# Mutating an antibody Fv against a DUF5069 domain-containing protein

The target, a DUF5069 domain-containing protein from Cystobacterineae: MAKTREQKLFGAAVLKTSFQLRGALDSPAFKGIYPGVLRDLGIEDSDVDAFIEANRDAVEKAARGQP

The starting Fv, numbered sequentially along each chain: VH: QVQLQQSGAELMKPGASVKISCKSTGYSITKLGMEWIKQRPGHGLEWIGEIYAGKGKINYNEKFKGKATFTADTSSNTAYMQLSSLTFEDSAVYYCAREDPEEGSRVLDYWGQGTSVTVSS VL: DIVMTQSPSSLSASLGGRVTITCKASQDLFYHLGWYQHRPGKGPRLLIHYTKFLEPGIPSRFSGGGSGRDYSFNISNLEPEDIATYYCLQYNGGYTFGGGTKLEIK

Predicted complex (target, then binder):
Amino acid sequence: MAKTREQKLFGAAVLKTSFQLRGALDSPAFKGIYPGVLRDLGIEDSDVDAFIEANRDAVEKAARGQP
Amino acid sequence: QVQLQQSGAELMKPGASVKISCKSTGYSITKLGMEWIKQRPGHGLEWIGEIYAGKGKINYNEKFKGKATFTADTSSNTAYMQLSSLTFEDSAVYYCAREDPEEGSRVLDYWGQGTSVTVSS
Amino acid sequence: DIVMTQSPSSLSASLGGRVTITCKASQDLFYHLGWYQHRPGKGPRLLIHYTKFLEPGIPSRFSGGGSGRDYSFNISNLEPEDIATYYCLQYNGGYTFGGGTKLEIK
Repeated sequence: MAKTREQKLFGAAVLKTSFQLRGALDSPAFKGIYPGVLRDLGIEDSDVDAFIEANRDAVEKAARGQP
Repeated sequence: QVQLQQSGAELMKPGASVKISCKSTGYSITKLGMEWIKQRPGHGLEWIGEIYAGKGKINYNEKFKGKATFTADTSSNTAYMQLSSLTFEDSAVYYCAREDPEEGSRVLDYWGQGTSVTVSS
Repeated sequence: DIVMTQSPSSLSASLGGRVTITCKASQDLFYHLGWYQHRPGKGPRLLIHYTKFLEPGIPSRFSGGGSGRDYSFNISNLEPEDIATYYCLQYNGGYTFGGGTKLEIK
């Protein structure tokens, strides 16, 4: 089965949050990969931000490498 | 011109302890995490743990707690790993490696040349 | 612990050819995966970080991709200097290496 929209948003949210927690949203690495991830998933950055706000605990736990 | 220079090969007896050094040139070990990795023949690479000398933080892979101890001497820009109670399974090449200085990166961008430890009776 | 399964364990290919190496993780890595080249007698060399981002000085004939639990690494236009063992490394929780792929050029 193809990934659901929620699964797509979760993956992008975790990626963005991992850089945010390290103070690295302006880094060349983030700028070099995040836009492509959004394009490949067919989602918008604003949707990712809304998902992060709504699911902060789960997203931050995954971004820290916690089960 | 970052360089991580490790101490030379060690021939050790079971039960002994050994201390491996990793001297950094080209950057300060207080700025980035330093990682330690074990390579046994036929077993690939295993992460032992890390030291953030500038933050005073050390994380060990649970598998190596009690076996490995990390220290650092910031005045000589040198990280150390001590292996205690050596057994034949500790025979390996040990590497130090640093975290990428790119903001937020945890990838290991420079590695030392390796230190061979051989434990034999 | 995140388990990394790398395949194949060895490869033989022709000069100028192309090879593909894969790593599968036991859980999502969220793009936190790098690729290393390890030549005998030297420390490993970082080629690619965050799945597809080439390190400075690494030729574009090296490439990476993937997402979730499934990641791939490609070398095109193989050269003699590419004889090495290649490893993936996950850094989404601790550090775990793949088992390695020994590349020989025929």

All structures and outcomes here were predicted by computer, and none was measured.

## Heavy Glu102Phe and Gly104Tyr

The binder bearing heavy Glu102Phe and Gly104Tyr was predicted to engage the target less tightly than the starting sequence. In CDR-H3, Glu102 had rested against target Pro28 and Ala29, while the Gly104 backbone hydrogen-bonded to target Arg22. The mutant could not be placed reliably, perhaps because the added rings crowded the loop. The start remained the parent sequence.

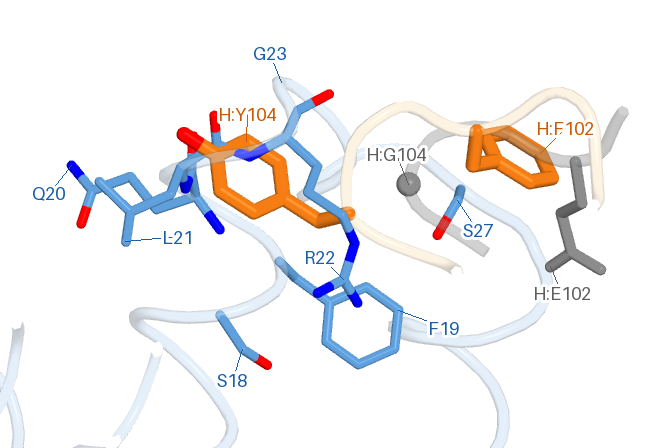
Heavy Glu102Phe and Gly104Tyr laid onto the earlier pose near target Arg22 and Ser27, with old side chains gray, new ones orange and target residues blue. Each close-up shows one of several predicted models, with close polar atoms joined by dashes; the text goes by what most predictions agree on, which may be fewer bonds.

## Light Tyr50Gln, Lys52Asn, Phe53Tyr and Asn92Pro

The light Tyr50Gln, Lys52Asn, Phe53Tyr and Asn92Pro mutant showed reduced predicted binding and was dropped. In CDR-L2, Tyr50 and Lys52 had lain against target Phe19 and Ile33, respectively; Phe53 and CDR-L3 Asn92 only grazed the target. No dependable pose emerged. Shorter polar side chains may have covered this hydrophobic patch poorly.

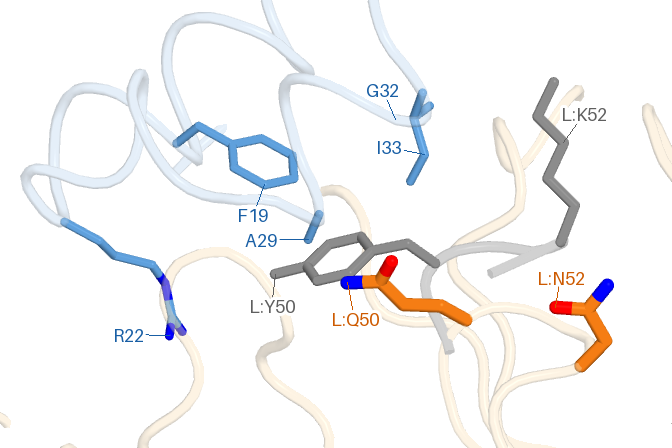
Light Tyr50Gln and Lys52Asn near target Phe19 and Ile33.

## Light Phe30Val and Tyr31Arg

When introduced together, light Phe30Val and Tyr31Arg severely impaired predicted binding. In CDR-L1, Phe30 had nestled among target Phe10, Gly11, Val14 and Ala62, and Tyr31 had covered target Leu15 and Val37. The mutant's pose was uncertain, but valine has less reach than phenylalanine, and arginine probably suited the nonpolar surface badly. Neither was kept.

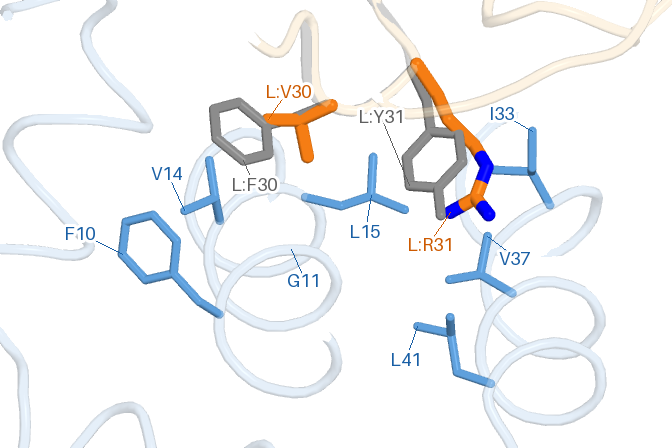
Light Phe30Val and Tyr31Arg laid onto the earlier pose near target Phe10, Val14, Leu15 and Val37.

## Heavy Glu102Gln and light Tyr50Trp

Following heavy Glu102Gln and light Tyr50Trp, the modelled complex was about equally stable. The larger Trp50 ring spread beyond target Phe19 to Leu15, Ser18, Ala29 and Ile33, whereas Gln102 made no lasting contact. The pose shifted: heavy Glu99 formed a salt bridge with target Arg22, but light Phe30 and Tyr31 lost part of their packing. Gains and losses apparently cancelled, and the parent sequence stayed.

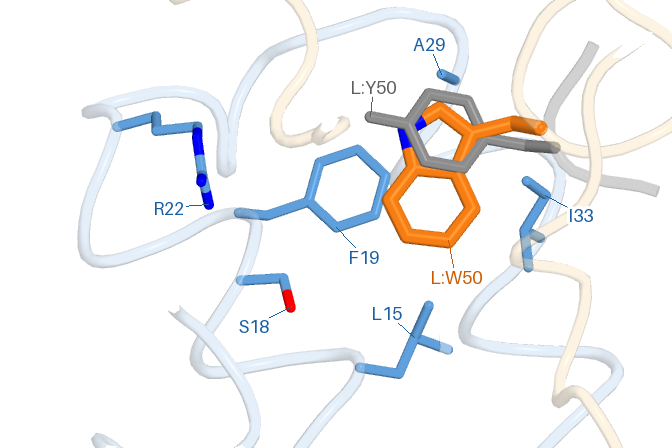
Light Tyr50Trp among target Leu15, Ser18, Phe19, Ala29 and Ile33.

## Heavy Tyr52Asp and Gly104Gln

With heavy Tyr52Asp and Gly104Gln, the binder was expected to hold the target more tightly than the parent sequence did. Position 52, in CDR-H2, made no stable contact before or after. Gln104 kept the backbone hydrogen bond to target Arg22 and added packing against target Ala24, while heavy Glu103 gained contacts with target Pro28 and Ala29. Flexible glutamine may fit here more easily than tyrosine. Both mutations were carried forward.

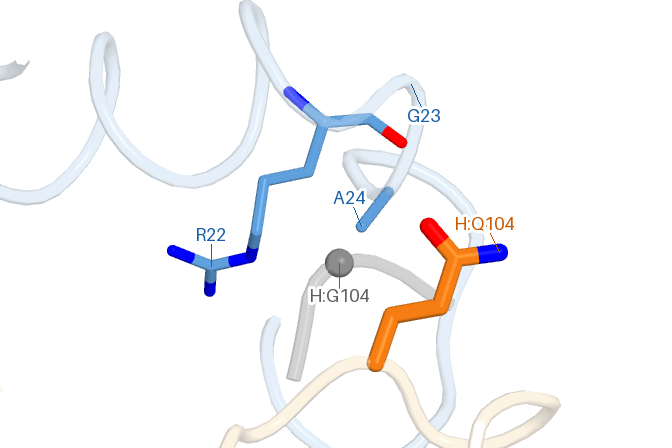
Heavy Gly104Gln beside target Arg22, Gly23 and Ala24.

## Light Phe53Tyr and Asn92His

The light Phe53Tyr and Asn92His mutant showed improved predicted binding and became the parent sequence. Either ring at position 53 lay against target Ile33. Asn92 had merely brushed target Gly65, but His92 hydrogen-bonded to the backbone of target Ala62 and packed against Ala63 and Gly65. Histidine's polar ring can do both jobs, which may explain the gain.

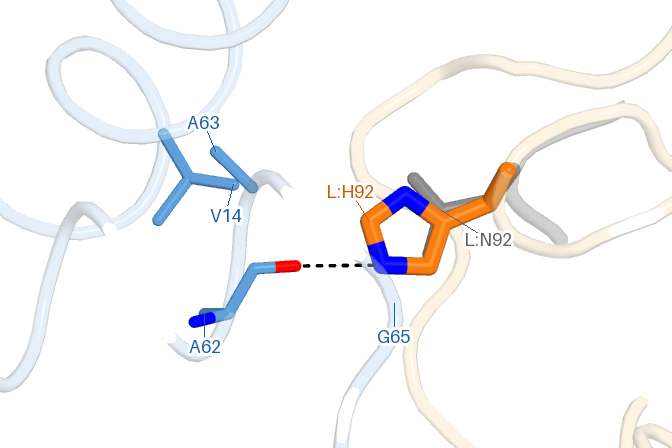
Light Asn92His beside target Ala62, Ala63 and Gly65.

## Heavy Glu103Met and light His32Phe

Together, heavy Glu103Met and light His32Phe had little effect on predicted binding and were not kept. Like glutamate, Met103 touched target Pro28 and hydrogen-bonded to the Ala29 backbone, doing so through its own main chain, which requires no charged side chain. Phe32 packed more fully than histidine against target Leu15 and Ser18, without evident net benefit.

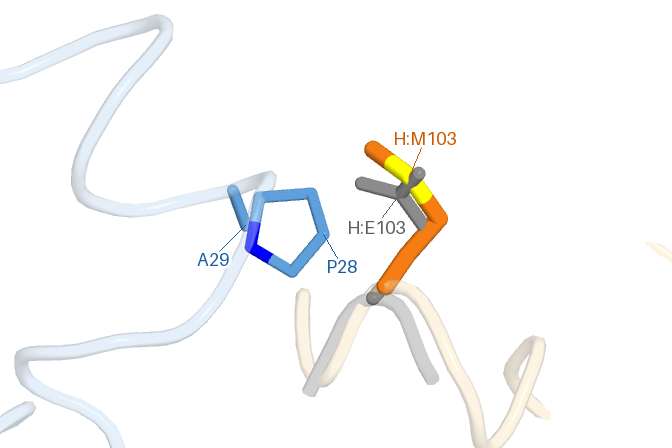
Heavy Glu103Met beside target Pro28 and Ala29.

## Heavy Glu102Phe and light Tyr50Phe

After heavy Glu102Phe and light Tyr50Phe, the computed complex was less stable, so the parent sequence stayed. Phe50 preserved tyrosine's packing against target Leu15, Phe19 and Ile33, and Phe102 only skimmed target Ser27. Elsewhere, heavy Gln104 traded packing on target Ala24 for Arg22, and light His92 lost target Ala63. These small changes did not reveal which mutation was responsible.

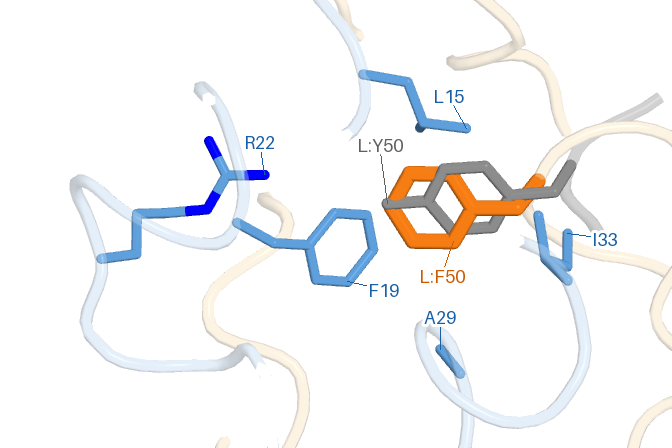
Light Tyr50Phe near target Leu15, Phe19 and Ile33.

## Heavy Ser105Thr with light Tyr31Lys, Tyr50Leu and Lys52His

The binder carrying heavy Ser105Thr with light Tyr31Lys, Tyr50Leu and Lys52His was predicted to engage the target far less tightly than the parent sequence. Ser105 had been peripheral, but both tyrosines had covered hydrophobic target residues, and Lys52 by now formed a salt bridge with target Asp40. No reliable pose remained. Losing the rings and the charge plausibly contributed, and the set was discarded.

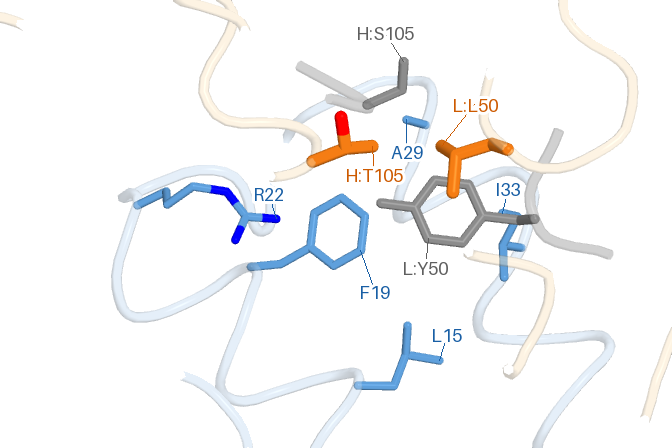
Light Tyr50Leu and heavy Ser105Thr near target Phe19, Arg22 and Ala29.

## Light Leu29Val and Phe30Tyr

The light Leu29Val and Phe30Tyr mutant displayed stronger predicted binding, and both mutations were retained. Position 29 made no consistent target contact in either form. Tyr30 occupied phenylalanine's site among target Phe10, Gly11, Val14 and Ala62, where glycine's lack of a side chain presumably left room for a ring. The unchanged contacts did not explain the improvement.

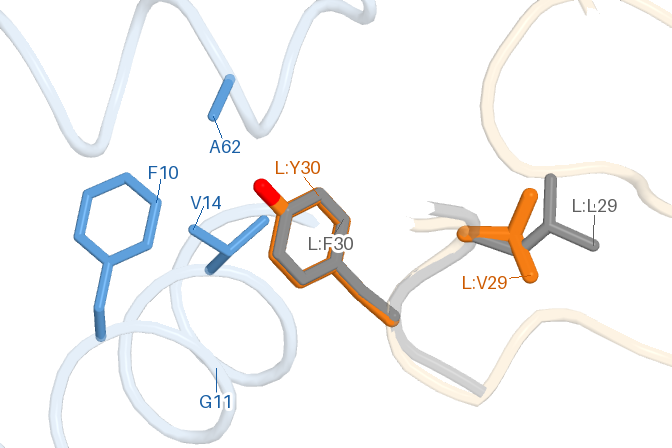
Light Phe30Tyr and Leu29Val near target Phe10, Gly11, Val14 and Ala62.

## Heavy Glu103Asp and light Tyr50Lys

Introducing heavy Glu103Asp and light Tyr50Lys greatly weakened predicted binding. Glu103 had contacted target Ala29, while Tyr50 had covered target Leu15, Phe19 and Ile33 and hydrogen-bonded to Arg22. The mutant could not be positioned with confidence. Lysine would bring a positive charge to a hydrophobic patch beside an arginine, a likely penalty, though the shorter Asp103 may have contributed. Both were dropped.

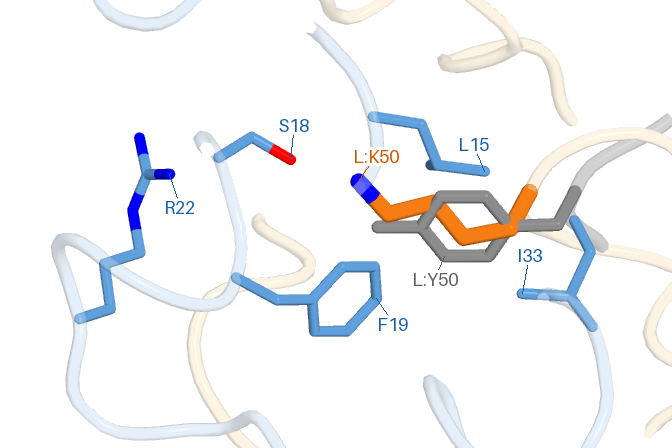
Light Tyr50Lys near target Leu15, Phe19, Arg22 and Ile33.

## Light Thr51Ile

Following light Thr51Ile, the modelled complex was more stable, and this mutant became the parent sequence. Neither side chain made steady contact with the target. However, heavy Glu103 gained a main-chain hydrogen bond with target Ala29, and heavy Gln104 gained packing against target Ser27. The effect was presumably indirect, perhaps through the seating of CDR-L2.

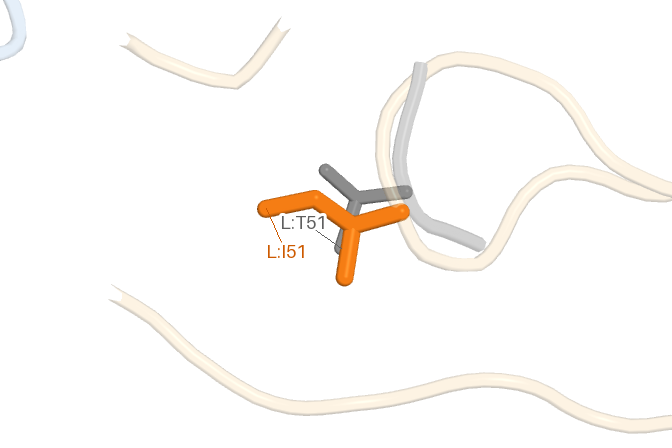
Light Thr51Ile, with no target residue near enough to be drawn.

## Heavy Arg106Gly and Val107Ala with light Gly93Val and Gly94Arg

With heavy Arg106Gly and Val107Ala plus light Gly93Val and Gly94Arg, the binder was predicted to grip the target more tightly than the parent sequence. Arg106 had pressed against target Arg22, bringing like charges together, whereas Gly106 hardly reached it. Position 93 still grazed target Gly65, and positions 107 and 94 made no lasting contact. Relief of repulsion was a plausible cause, though never isolated. All were carried forward.

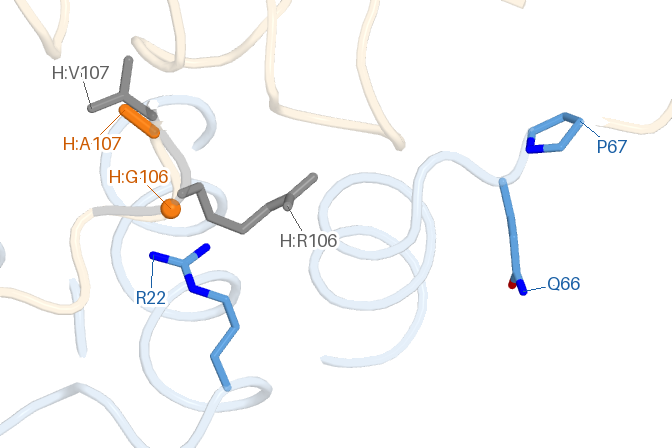
Heavy Arg106Gly and Val107Ala near target Arg22, Gln66 and Pro67.

## Light Tyr30Val and Tyr31Ile

The light Tyr30Val and Tyr31Ile mutant showed sharply reduced predicted binding and was discarded. The tyrosines had spanned target Phe10, Gly11, Val14, Leu15, Val37 and Ala62; without them, no trustworthy pose was found. Both replacements were hydrophobic, suggesting that this surface also needed the size and flat shape of rings.

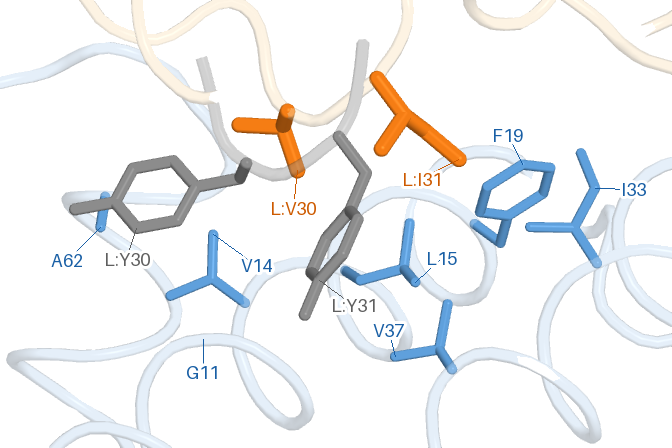
Light Tyr30Val and Tyr31Ile near target Val14, Leu15, Val37 and Ala62.

## Light Tyr31Lys and His32Leu

When combined, light Tyr31Lys and His32Leu strongly impaired predicted binding. Lys31 lost tyrosine's hold on target Leu15 and Val37. Leu32 packed against target Phe19 and Ile33, whereas histidine had brushed Leu15, Ser18 and Arg22. The pose shifted, and light Tyr30 left target Phe10, Val14 and Ala62; its new contacts apparently did not compensate. The parent sequence stayed.

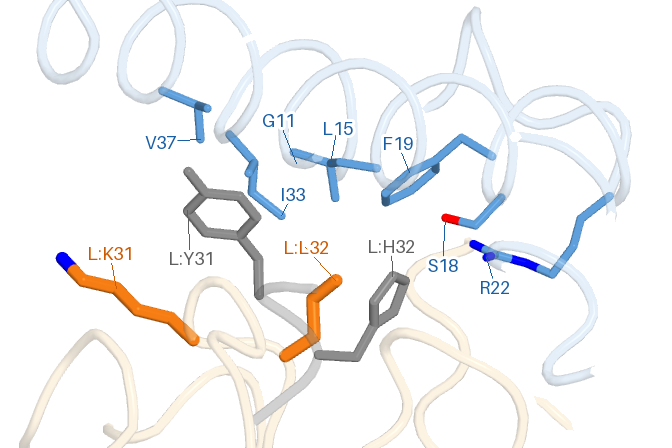
Light Tyr31Lys and His32Leu near target Leu15, Phe19, Ile33 and Val37.

## The resulting design

The best design combined heavy Tyr52Asp, Gly104Gln, Arg106Gly and Val107Ala with light Leu29Val, Phe30Tyr, Thr51Ile, Phe53Tyr, Asn92His, Gly93Val and Gly94Arg. It had a confidently modelled interface and was predicted to bind far better than the start.

Its sequence: VH: QVQLQQSGAELMKPGASVKISCKSTGYSITKLGMEWIKQRPGHGLEWIGEIDAGKGKINYNEKFKGKATFTADTSSNTAYMQLSSLTFEDSAVYYCAREDPEEQSGALDYWGQGTSVTVSS VL: DIVMTQSPSSLSASLGGRVTITCKASQDVYYHLGWYQHRPGKGPRLLIHYIKYLEPGIPSRFSGGGSGRDYSFNISNLEPEDIATYYCLQYHVRYTFGGGTKLEIK

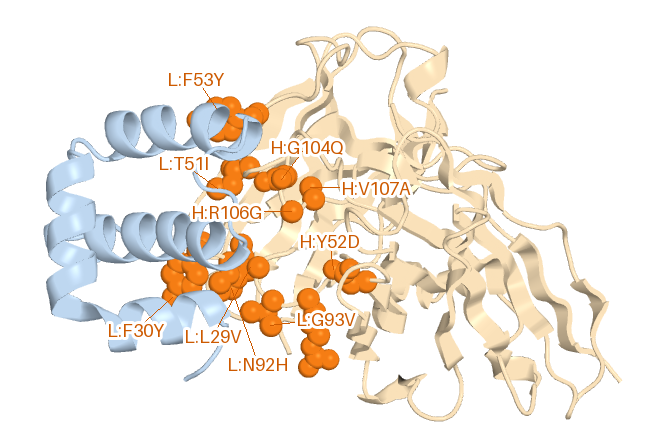
The whole final complex, with the target pale blue, the binder pale orange and side chains differing from the start as orange spheres.

## What this target wants

The predictions favored light-chain aromatic rings on the target's hydrophobic helices: Tyr30 at target Phe10, Gly11, Val14 and Ala62, Tyr31 at Leu15 and Val37, Tyr50 at Leu15, Phe19 and Ile33, and Tyr53 at Ile33. Around that core, they favored light Lys52 opposite target Asp40, light His92 at the target Ala62 backbone, a heavy 103 main chain bonded to target Ala29, and flexible heavy Gln104 against target Ala24 and Ser27.

They disfavored nonaromatic residues at light 30, 31 and 50, phenylalanine at heavy 102 and, more tentatively, positive charge beside target Arg22. These preferences remained inferences, since each came from mutations made in combination.